Researcher: The target is LtrA, a group II intron-encoded protein from Streptomyces, or possibly one domain of it. Its sequence is: MGWGGGRFDDLYNFVADPGFLLVAWDRVRGNKGSRTAGVDGRTARSVEAGQGVEDFLGGLRSQLKDRSFRPLPVRERMIPKAGGKLRRLGIATVTDRVVQASLKLVLEPIFEGLRS

The starting binder is a nanobody, with both chains numbered sequentially rather than by an antibody scheme: QVQLAETGGGLVQPGGARTLSCAASESIDSMVIVGWYRQAPGKPRELVAEILIADFINYGDSLKGRFTISRDNAANTVNLQMNNLAPEDTALYYCNAIAFAGSKLRQYWGQGTQVTVSS

Co-folded model of the target and the binder:
Amino acid sequence: MGWGGGRFDDLYNFVADPGFLLVAWDRVRGNKGSRTAGVDGRTARSVEAGQGVEDFLGGLRSQLKDRSFRPLPVRERMIPKAGGKLRRLGIATVTDRVVQASLKLVLEPIFEGLRS
Amino acid sequence: QVQLAETGGGLVQPGGARTLSCAASESIDSMVIVGWYRQAPGKPRELVAEILIADFINYGDSLKGRFTISRDNAANTVNLQMNNLAPEDTALYYCNAIAFAGSKLRQYWGQGTQVTVSS
């Protein structure tokens, strides 16, 4: 049983922490754009109405812990901006947004120390 | 201590392509974030591309889908493929990593490699 890679694995454990995932979920469901689906067609609302949040986060935790989680491509959209020009917008899946939000929760306090 | 060394810079014509490579003295698999920044004269340093834990990739806003970051674990490098280069891409390109040193996270920078796009 090797202990090598422990610092990196510890970080994964924090990102996959059920408390951090729940906080991440709450932030994602509360953000503007939470009603807009990525490539998998899912929104926070459709997860709540169908699979349920507990089961969704439990499955996500398992994928993070066994390293099988992989981000999906963003859905690209062209939206109007002032002057009649178009802006390219990348819309991540709700799953990917939750993992990104959890990663931010874990790293932000550490980076404040690095970049202060 | 992580040491980062950039290669692949130089002079390139508009519309051209170039691949930058960042070699690391420690395994890039153990880095929390590894990526590329650039600094043009008189401008602040800006993110070009980075690979985060779980293989999330972020690109800087100004790239317009022209750049691709990847890692090569066999060579222990992080590579930046740049396509359709324009004069505004002229900058000093830096490799950047955030990795554990003992129990603390530390940020590391390479010395940079110059890319110059001129007609």
């Amino acid at each position: 049983m090797g202990w090598g890679g422990g610092r990196f694995d510890d970080l994964y454990n924090f990102v996959a922490d059920p408390g951090f995932l729940l906080v991440a979920w709450d932030r994602v469901r509360g953000n503007k754009g939470s009603r807009t689906a990525g490539v998998d067609g899912r929104t926070a609302r459709s997860v709540e109405a169908g699979q349920g949040v507990e089961d969704f986060l439990g499955g996500l935790r398992s994928q993070l812990k066994d390293r099988s989680f992989r981000p999906l491509p963003v859905r690209e959209r062209m939206i109007p901006k002032a002057g009649g020009k178009l802006r390219r917008l990348g819309i991540a899946t709700v799953t990917d947004r939750v993992v990104q939000a959890s990663l931010k929760l874990v790293l932000e306090p550490i980076f404040e120390g690095l970049r202060s | 201590q992580v040491q980062l060394a950039e290669t692949g810079g130089g002079l390139v014509q508009p519309g051209g392509a170039r691949t930058l490579s960042c070699a690391a003295s420690e395994s890039i698999d153990s880095m929390v974030i590894v990526g590329w920044y650039r600094q043009a004269p008189g401008k602040p340093r800006e993110l070009v591309a980075e690979i985060l834990i779980a293989d999330f990739i972020n690109y800087g806003d100004s790239l317009k889908g022209r750049f691709t970051i990847s890692r090569d674990n066999a060579a222990n490098t992080v590579n930046l493929q740049m396509n359709n280069l324009a004069p505004e891409d002229t900058a000093l390109y830096y490799c950047n990593a955030i990795a554990f040193a003992g129990s603390k996270l530390r940020q590391y920078w390479g010395q940079g490699t110059q890319v110059t796009v001129s007609s």

What is the site like?

Modeller: It is largely helical and hydrophobic, including target Phe8, Leu11, Tyr12, Leu103 and Phe111, with Phe69 and Arg115 in loops. All structures and binding outcomes here are computed rather than measured.

Researcher: What does Ala54Tyr, in the binder's CDR2, do to binding?

Modeller: Predicted binding becomes stronger, making this the best design so far. Alanine lies against target Tyr12 and Phe69. Tyrosine keeps those contacts and reaches target Leu64, hydrogen-bonding to its backbone, though the backbone bond to Tyr12 goes. The ring probably fills space that alanine leaves empty. Binder Asp55 also gains a salt bridge to target Arg70.

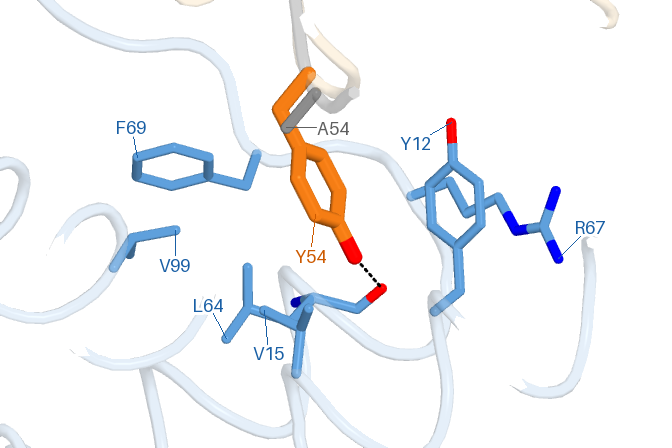
Ala54Tyr near target Tyr12, Leu64 and Phe69, with the old side chain gray, the new one orange and target residues blue. Dashes in these pictures mark polar contacts in a single prediction; the description keeps to bonds found in a majority of the models.

Researcher: Does Tyr54Met with Phe56Ile, both in CDR2, leave binding intact?

Modeller: No, the pair is predicted to impair it. Methionine reaches target Val15 but loses Phe69 and the bond to Leu64. Isoleucine keeps target Val99 and Gln100 but gives up Phe69 and Pro71. Removing both rings from around Phe69 is a plausible cause.

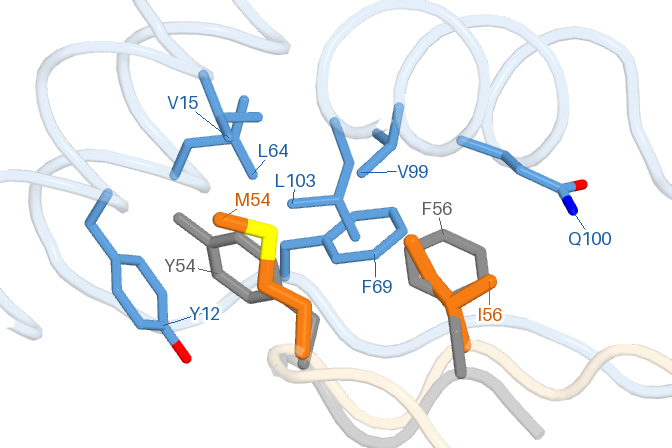
Tyr54Met and Phe56Ile near target Tyr12, Phe69, Val99 and Gln100.

Researcher: Is Met31Ile, in CDR1, beneficial, detrimental or neutral?

Modeller: Neutral in the prediction, so it is not kept. Either side chain only grazes target Phe8, which suggests there is little to gain or lose in this swap.

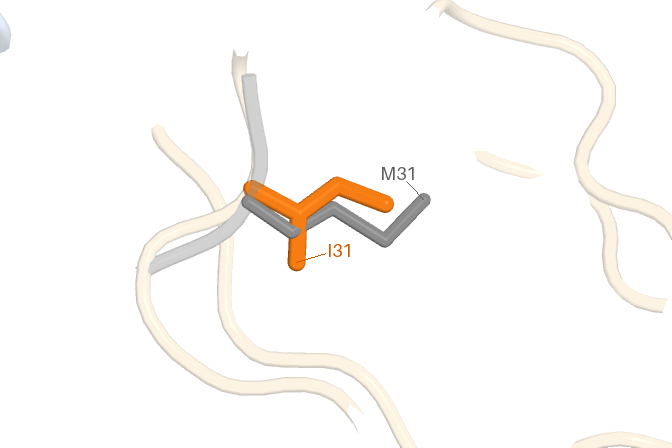
Met31Ile, with no target residue close enough to be drawn.

Researcher: Would Val32Ala in CDR1 with Asp55Tyr in CDR2 help or hurt?

Modeller: They are predicted to hurt badly, and the mutant has no reliable placement on the target. Valine sits against target Phe8, Leu11 and Leu107, where alanine would offer less hydrophobic surface. Tyrosine adds bulk and cannot make aspartate's salt bridge to target Arg70. Either could be responsible.

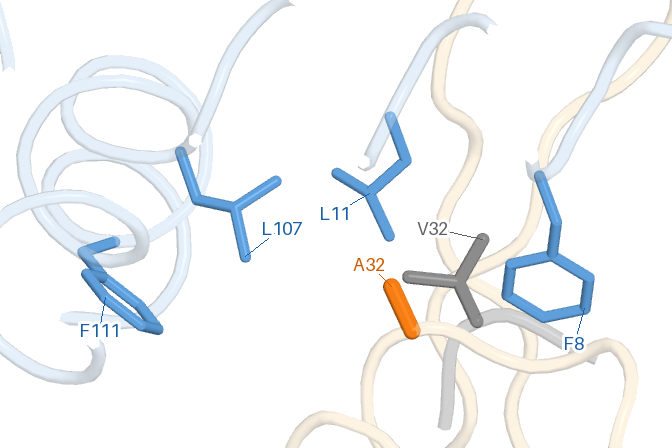
Val32Ala near target Phe8, Leu11, Leu107 and Phe111.

Researcher: Do Val32Ile, Ile33Leu, Leu52Ile and Tyr54Phe, across CDR1 and CDR2, give the target a stronger partner than the best design so far?

Modeller: No, a weaker one by prediction. Binder Ile32 trades target Phe8 for Phe111, while Leu33 and Ile52 keep their partners, target Phe111 and Leu103. Binder Phe54 touches more hydrophobic residues but lacks the hydroxyl that bonds to target Leu64, and the Arg70 salt bridge also goes. Those polar losses may matter, but no mutation is isolated.

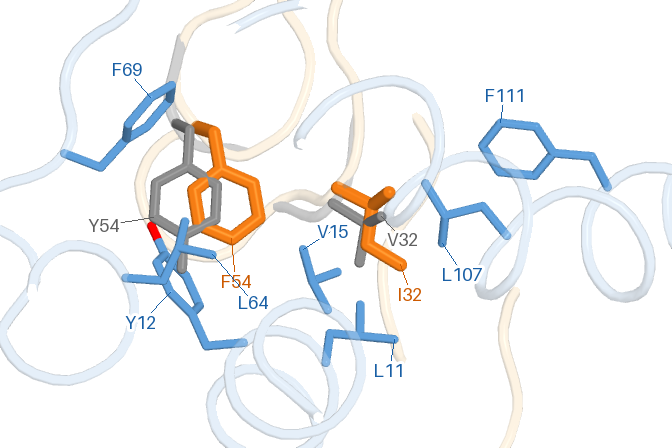
Tyr54Phe and Val32Ile near target Leu11, Tyr12, Leu64 and Phe111.

Researcher: What follows from Ile53Leu in CDR2 with Ser103Glu in CDR3?

Modeller: Stronger predicted binding, and both are carried forward. Leucine keeps target Leu11, Tyr12 and Leu103 but loses Phe8 in this structure. Glutamate only brushes target Gly5 and Arg7, whereas serine rests on Arg7. Binder Gln107 gains a hydrogen bond to target Arg115. A negative charge near Arg7 could help, but the contacts don't clearly explain the gain.

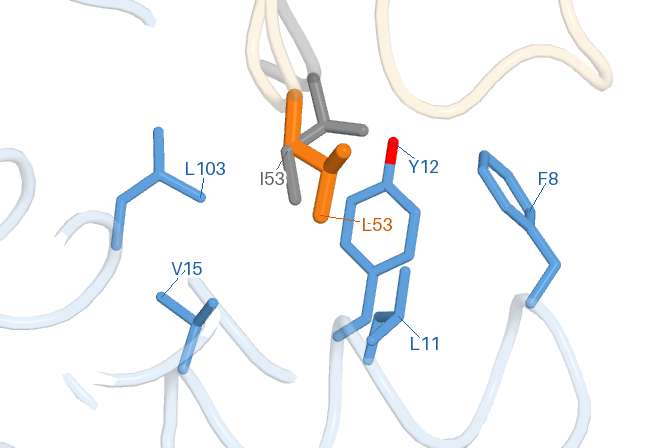
Ile53Leu near target Phe8, Leu11, Tyr12 and Leu103.

Researcher: Does binding survive Ile33Lys and Tyr54Glu together with Ile98Phe and Phe100Tyr in CDR3?

Modeller: No, it is predicted to suffer severely, with no dependable complex. Binder Ile33 normally meets target Phe111, and Tyr54 fills the patch around target Leu64, so burying charges there is probably costly. The larger replacements for Ile98, by target Leu114, and Phe100, by target Phe8, cannot be judged separately.

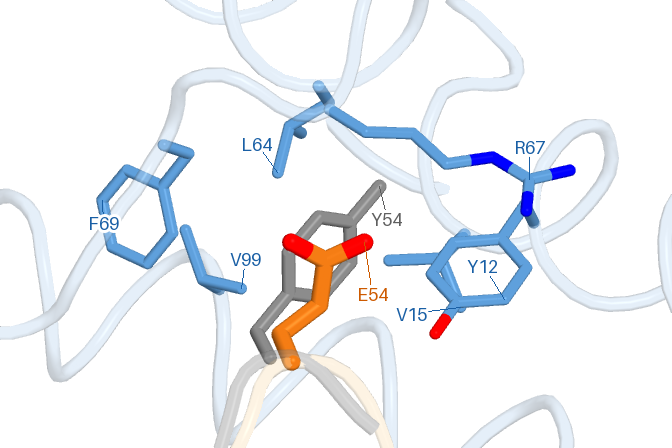
Tyr54Glu laid onto the earlier design's pose, near target Tyr12, Val15, Leu64 and Phe69.

Researcher: Which label fits Ile33Val alone: beneficial, detrimental or neutral?

Modeller: Beneficial, the model says, and this becomes the best design so far. Valine keeps the contact with target Phe111, and binder Ile98 now reaches that ring too, although Gln107 loses its bond to target Arg115. One methyl group fewer may let the two side chains fit around Phe111 together.

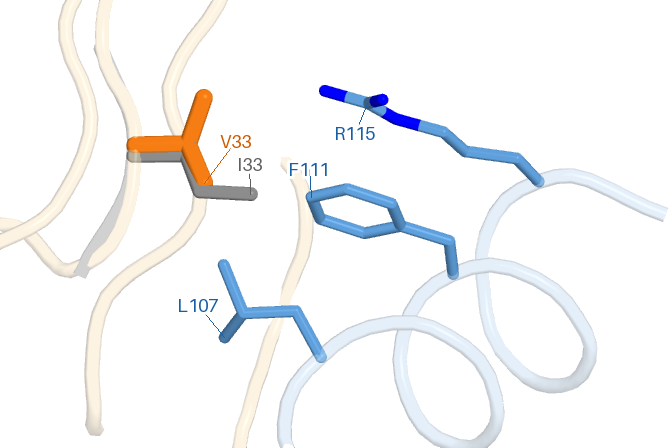
Ile33Val near target Leu107, Phe111 and Arg115.

Researcher: Would Glu26Val, Val32Ile, Asp55Tyr and Ile98Leu, spread over all three CDRs, help or hurt?

Modeller: The prediction is that they hurt greatly, leaving no trustworthy arrangement. Beforehand, binder Glu26 has no steady contact, and Asp55 just skims target Arg70 and Pro71. Binder Val32 meets target Phe8 and Leu11, and Ile98 meets Phe111 and Leu114, so reshaping them might spoil the fit. Asp55Tyr is again suspect, but again has company.

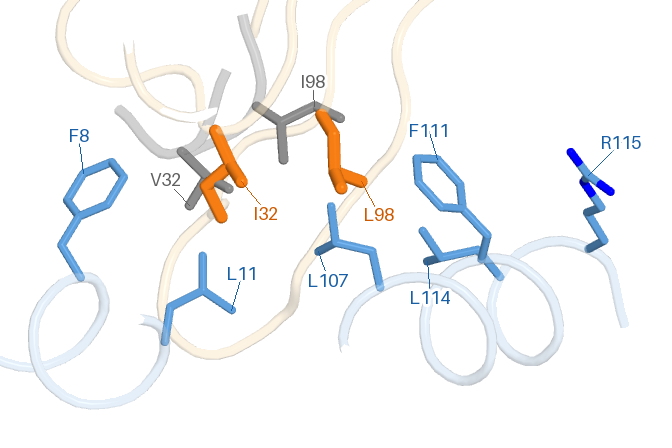
Ile98Leu and Val32Ile near target Phe8, Leu11, Phe111 and Leu114.

Researcher: Do Leu52Tyr, Tyr54Phe, Asp55Glu and Phe56Pro, all in CDR2, make a stronger partner?

Modeller: No, a much weaker one in the model, and the binder shifts position. Its Tyr52 reaches beyond target Leu103 and Leu107 to Lys104 and Phe111, and Glu55 meets Gln100. But Phe54 loses target Leu64, and Pro56 retains only Pro71 of phenylalanine's broad footprint, picking up Leu72 and Val74. Binder Leu53 leaves target Tyr12 and Leu103. The new contacts apparently cannot replace the original fit.

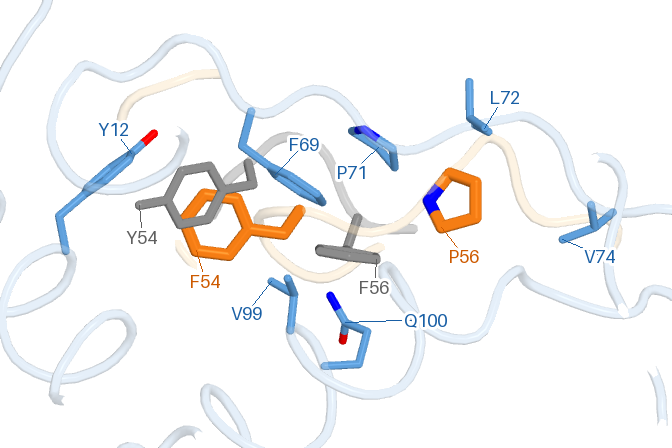
Tyr54Phe and Phe56Pro near target Tyr12, Phe69, Pro71 and Val74.

Researcher: What consequence does Glu50Asp, in CDR2, have?

Modeller: Predicted binding becomes far weaker. Glutamate forms a salt bridge with target Arg115, while aspartate makes no lasting contact. It has the same charge but is one carbon shorter, so reach seems to be the problem. Binder Gln107 also loses its hydrogen bond to the backbone of target Leu114.

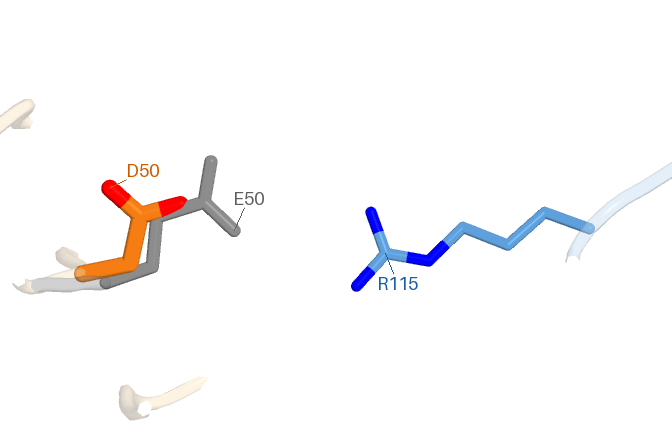
Glu50Asp near target Arg115.

Researcher: Does Ser27Asn in CDR1 with Asn58Ser in CDR2 leave binding intact?

Modeller: No, it is computed to be weaker. Neither position has a stable contact with the target before or after, so the contacts don't explain this result.

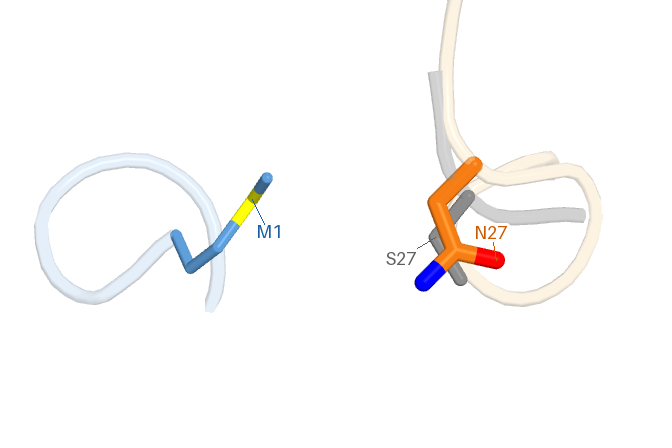
Ser27Asn near target Met1.

Researcher: Is Ser30Tyr in CDR1 with Tyr54Phe beneficial, detrimental or neutral?

Modeller: Detrimental, as predicted here. Binder Ser30 hardly touches target Phe8, while tyrosine settles against it and Gly5. Phe54 keeps its hydrophobic neighbors and adds target Val99, but loses the bond to Leu64, and binder Phe56 loses target Leu103. The missing hydroxyl may outweigh the extra packing, though Ser30Tyr could share the blame.

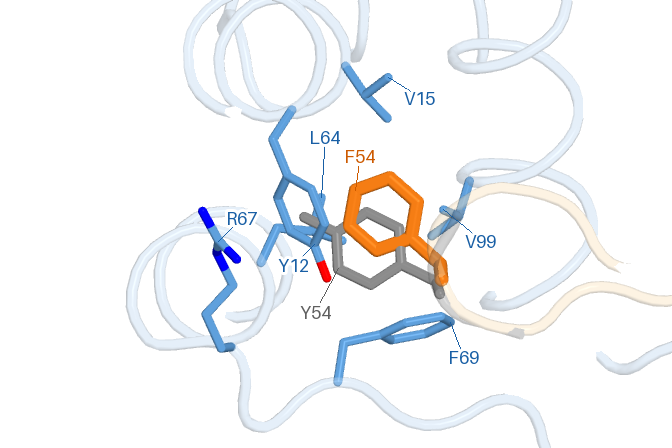
Tyr54Phe near target Tyr12, Val15, Leu64, Phe69 and Val99.

Researcher: Would Asp29Met and Ser30Arg in CDR1, with Asp55Gly and Phe100Tyr, help or hurt?

Modeller: They are predicted to help, and all four join the best design so far. Arginine lies against target Phe8 and forms a salt bridge with Asp9. Binder Met29 grazes Phe8 as aspartate does, Gly55 gives up only faint contacts, and Tyr100 keeps target Arg7, Phe8 and Leu11. Binder Tyr37 loses a hydrogen bond to target Arg115. The new charge pair is an appealing explanation, but it isn't isolated.

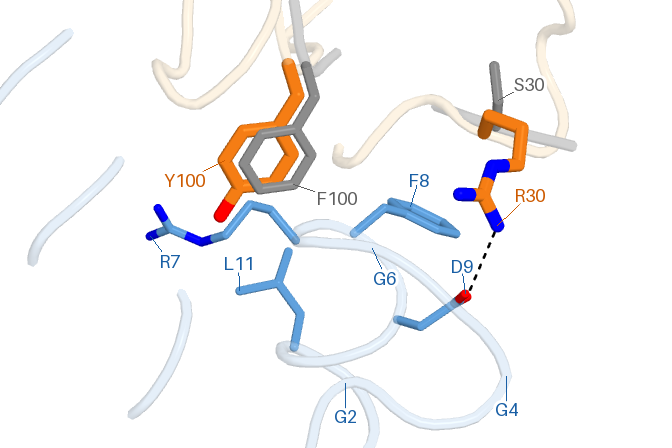
Phe100Tyr and Ser30Arg near target Arg7, Phe8, Asp9 and Leu11.

Researcher: Does Gln107Pro, in CDR3, give the target a stronger partner?

Modeller: No, the model expects a far weaker one. Glutamine hydrogen-bonds to the backbone of target Leu114. Proline touches that residue but cannot donate a hydrogen bond. It may also distort CDR3, since binder Glu103 loses its packing against target Arg7.

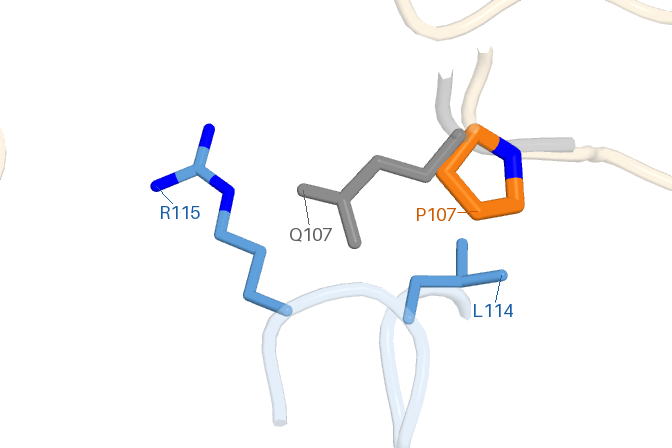
Gln107Pro near target Leu114 and Arg115.

Researcher: What happens to binding with Arg30Ser, Leu53Ile, Tyr54Phe and Glu103Ser together?

Modeller: It is predicted to weaken sharply. Binder Ser30 loses the salt bridge to target Asp9, Ile53 loses Leu11, and Phe54 loses the bond to Leu64. In the best design so far, Glu103 makes both a salt bridge and a backbone hydrogen bond with target Arg7, which serine scarcely touches. Losing these polar links together probably explains much of the drop.

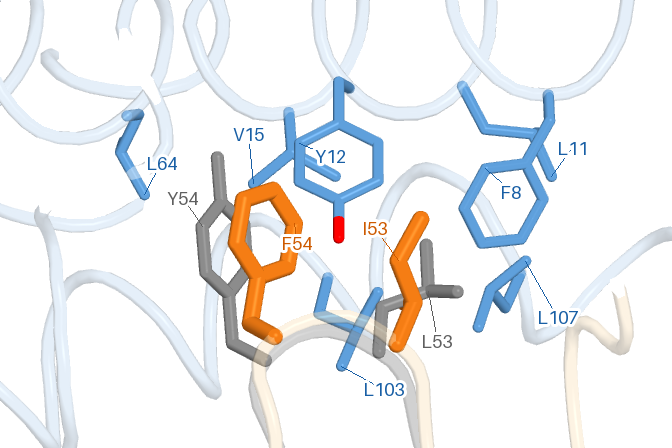
Tyr54Phe and Leu53Ile near target Leu11, Tyr12, Leu64 and Leu103.

Researcher: Does Val33Pro leave binding intact?

Modeller: No, predicted binding is badly impaired, and no convincing complex emerges. Valine rests against target Phe111. Proline is similar in size, but it restricts the backbone and removes its amide hydrogen, which may disrupt the end of CDR1.

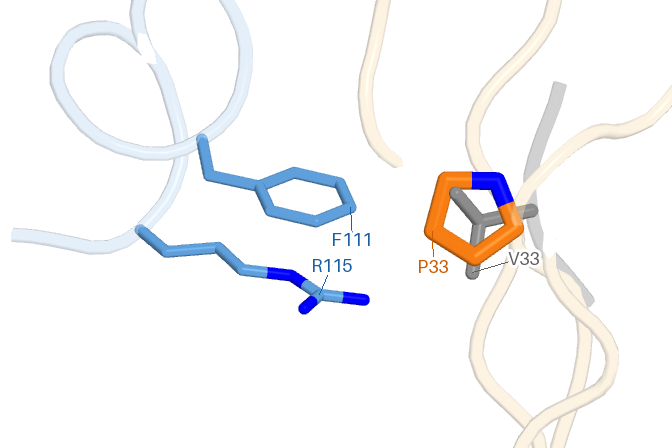
Val33Pro laid onto the earlier design's pose, near target Phe111 and Arg115.

Researcher: Which design is best overall?

Modeller: The one carrying Asp29Met, Ser30Arg, Ile33Val, Ile53Leu, Ala54Tyr, Asp55Gly, Phe100Tyr and Ser103Glu. It is predicted to bind far better than the start, with a confidently modelled interface. Its sequence is: QVQLAETGGGLVQPGGARTLSCAASESIMRMVVVGWYRQAPGKPRELVAEILLYGFINYGDSLKGRFTISRDNAANTVNLQMNNLAPEDTALYYCNAIAYAGEKLRQYWGQGTQVTVSS

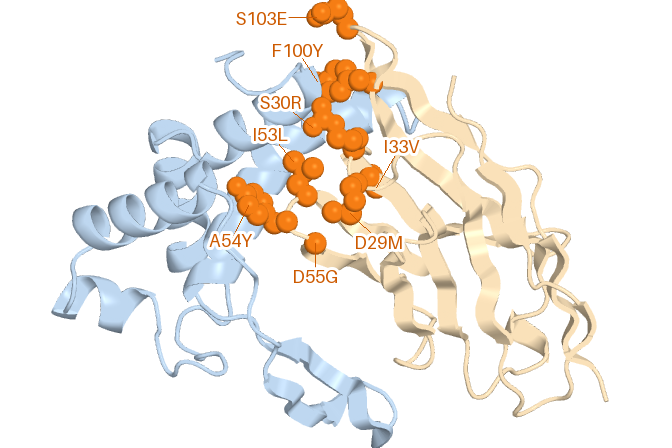
The whole final complex, with the target pale blue, the binder pale orange and side chains that differ from the start as orange spheres.

Researcher: What does this target want from a binder?

Modeller: The predictions favor a closely fitted hydrophobic center. Binder Val32, Leu52 and Leu53 cover target Phe8, Leu11, Leu103 and Leu107, while Val33 and Ile98 share Phe111. Aromatic rings at binder positions 54 and 56 surround target Phe69, and one at 100 meets Phe8. Tyrosine at 54 also bonds to the backbone of target Leu64. Every mutant with phenylalanine there fares worse, although each has other mutations.

Around that center, the predictions favor polar side chains long enough to reach their partners. Binder Glu50 pairs with target Arg115, and Gln107 with the backbone of Leu114. Binder Arg30 with target Asp9, and binder Glu103 with target Arg7, also look useful, on evidence from combined mutations.

The clearest things to avoid are shortening binder Glu50 and placing proline at 33 or 107. Less certainly, the predictions disfavor charges at 33 and 54, tyrosine at 55, and replacing Val32 or Phe56.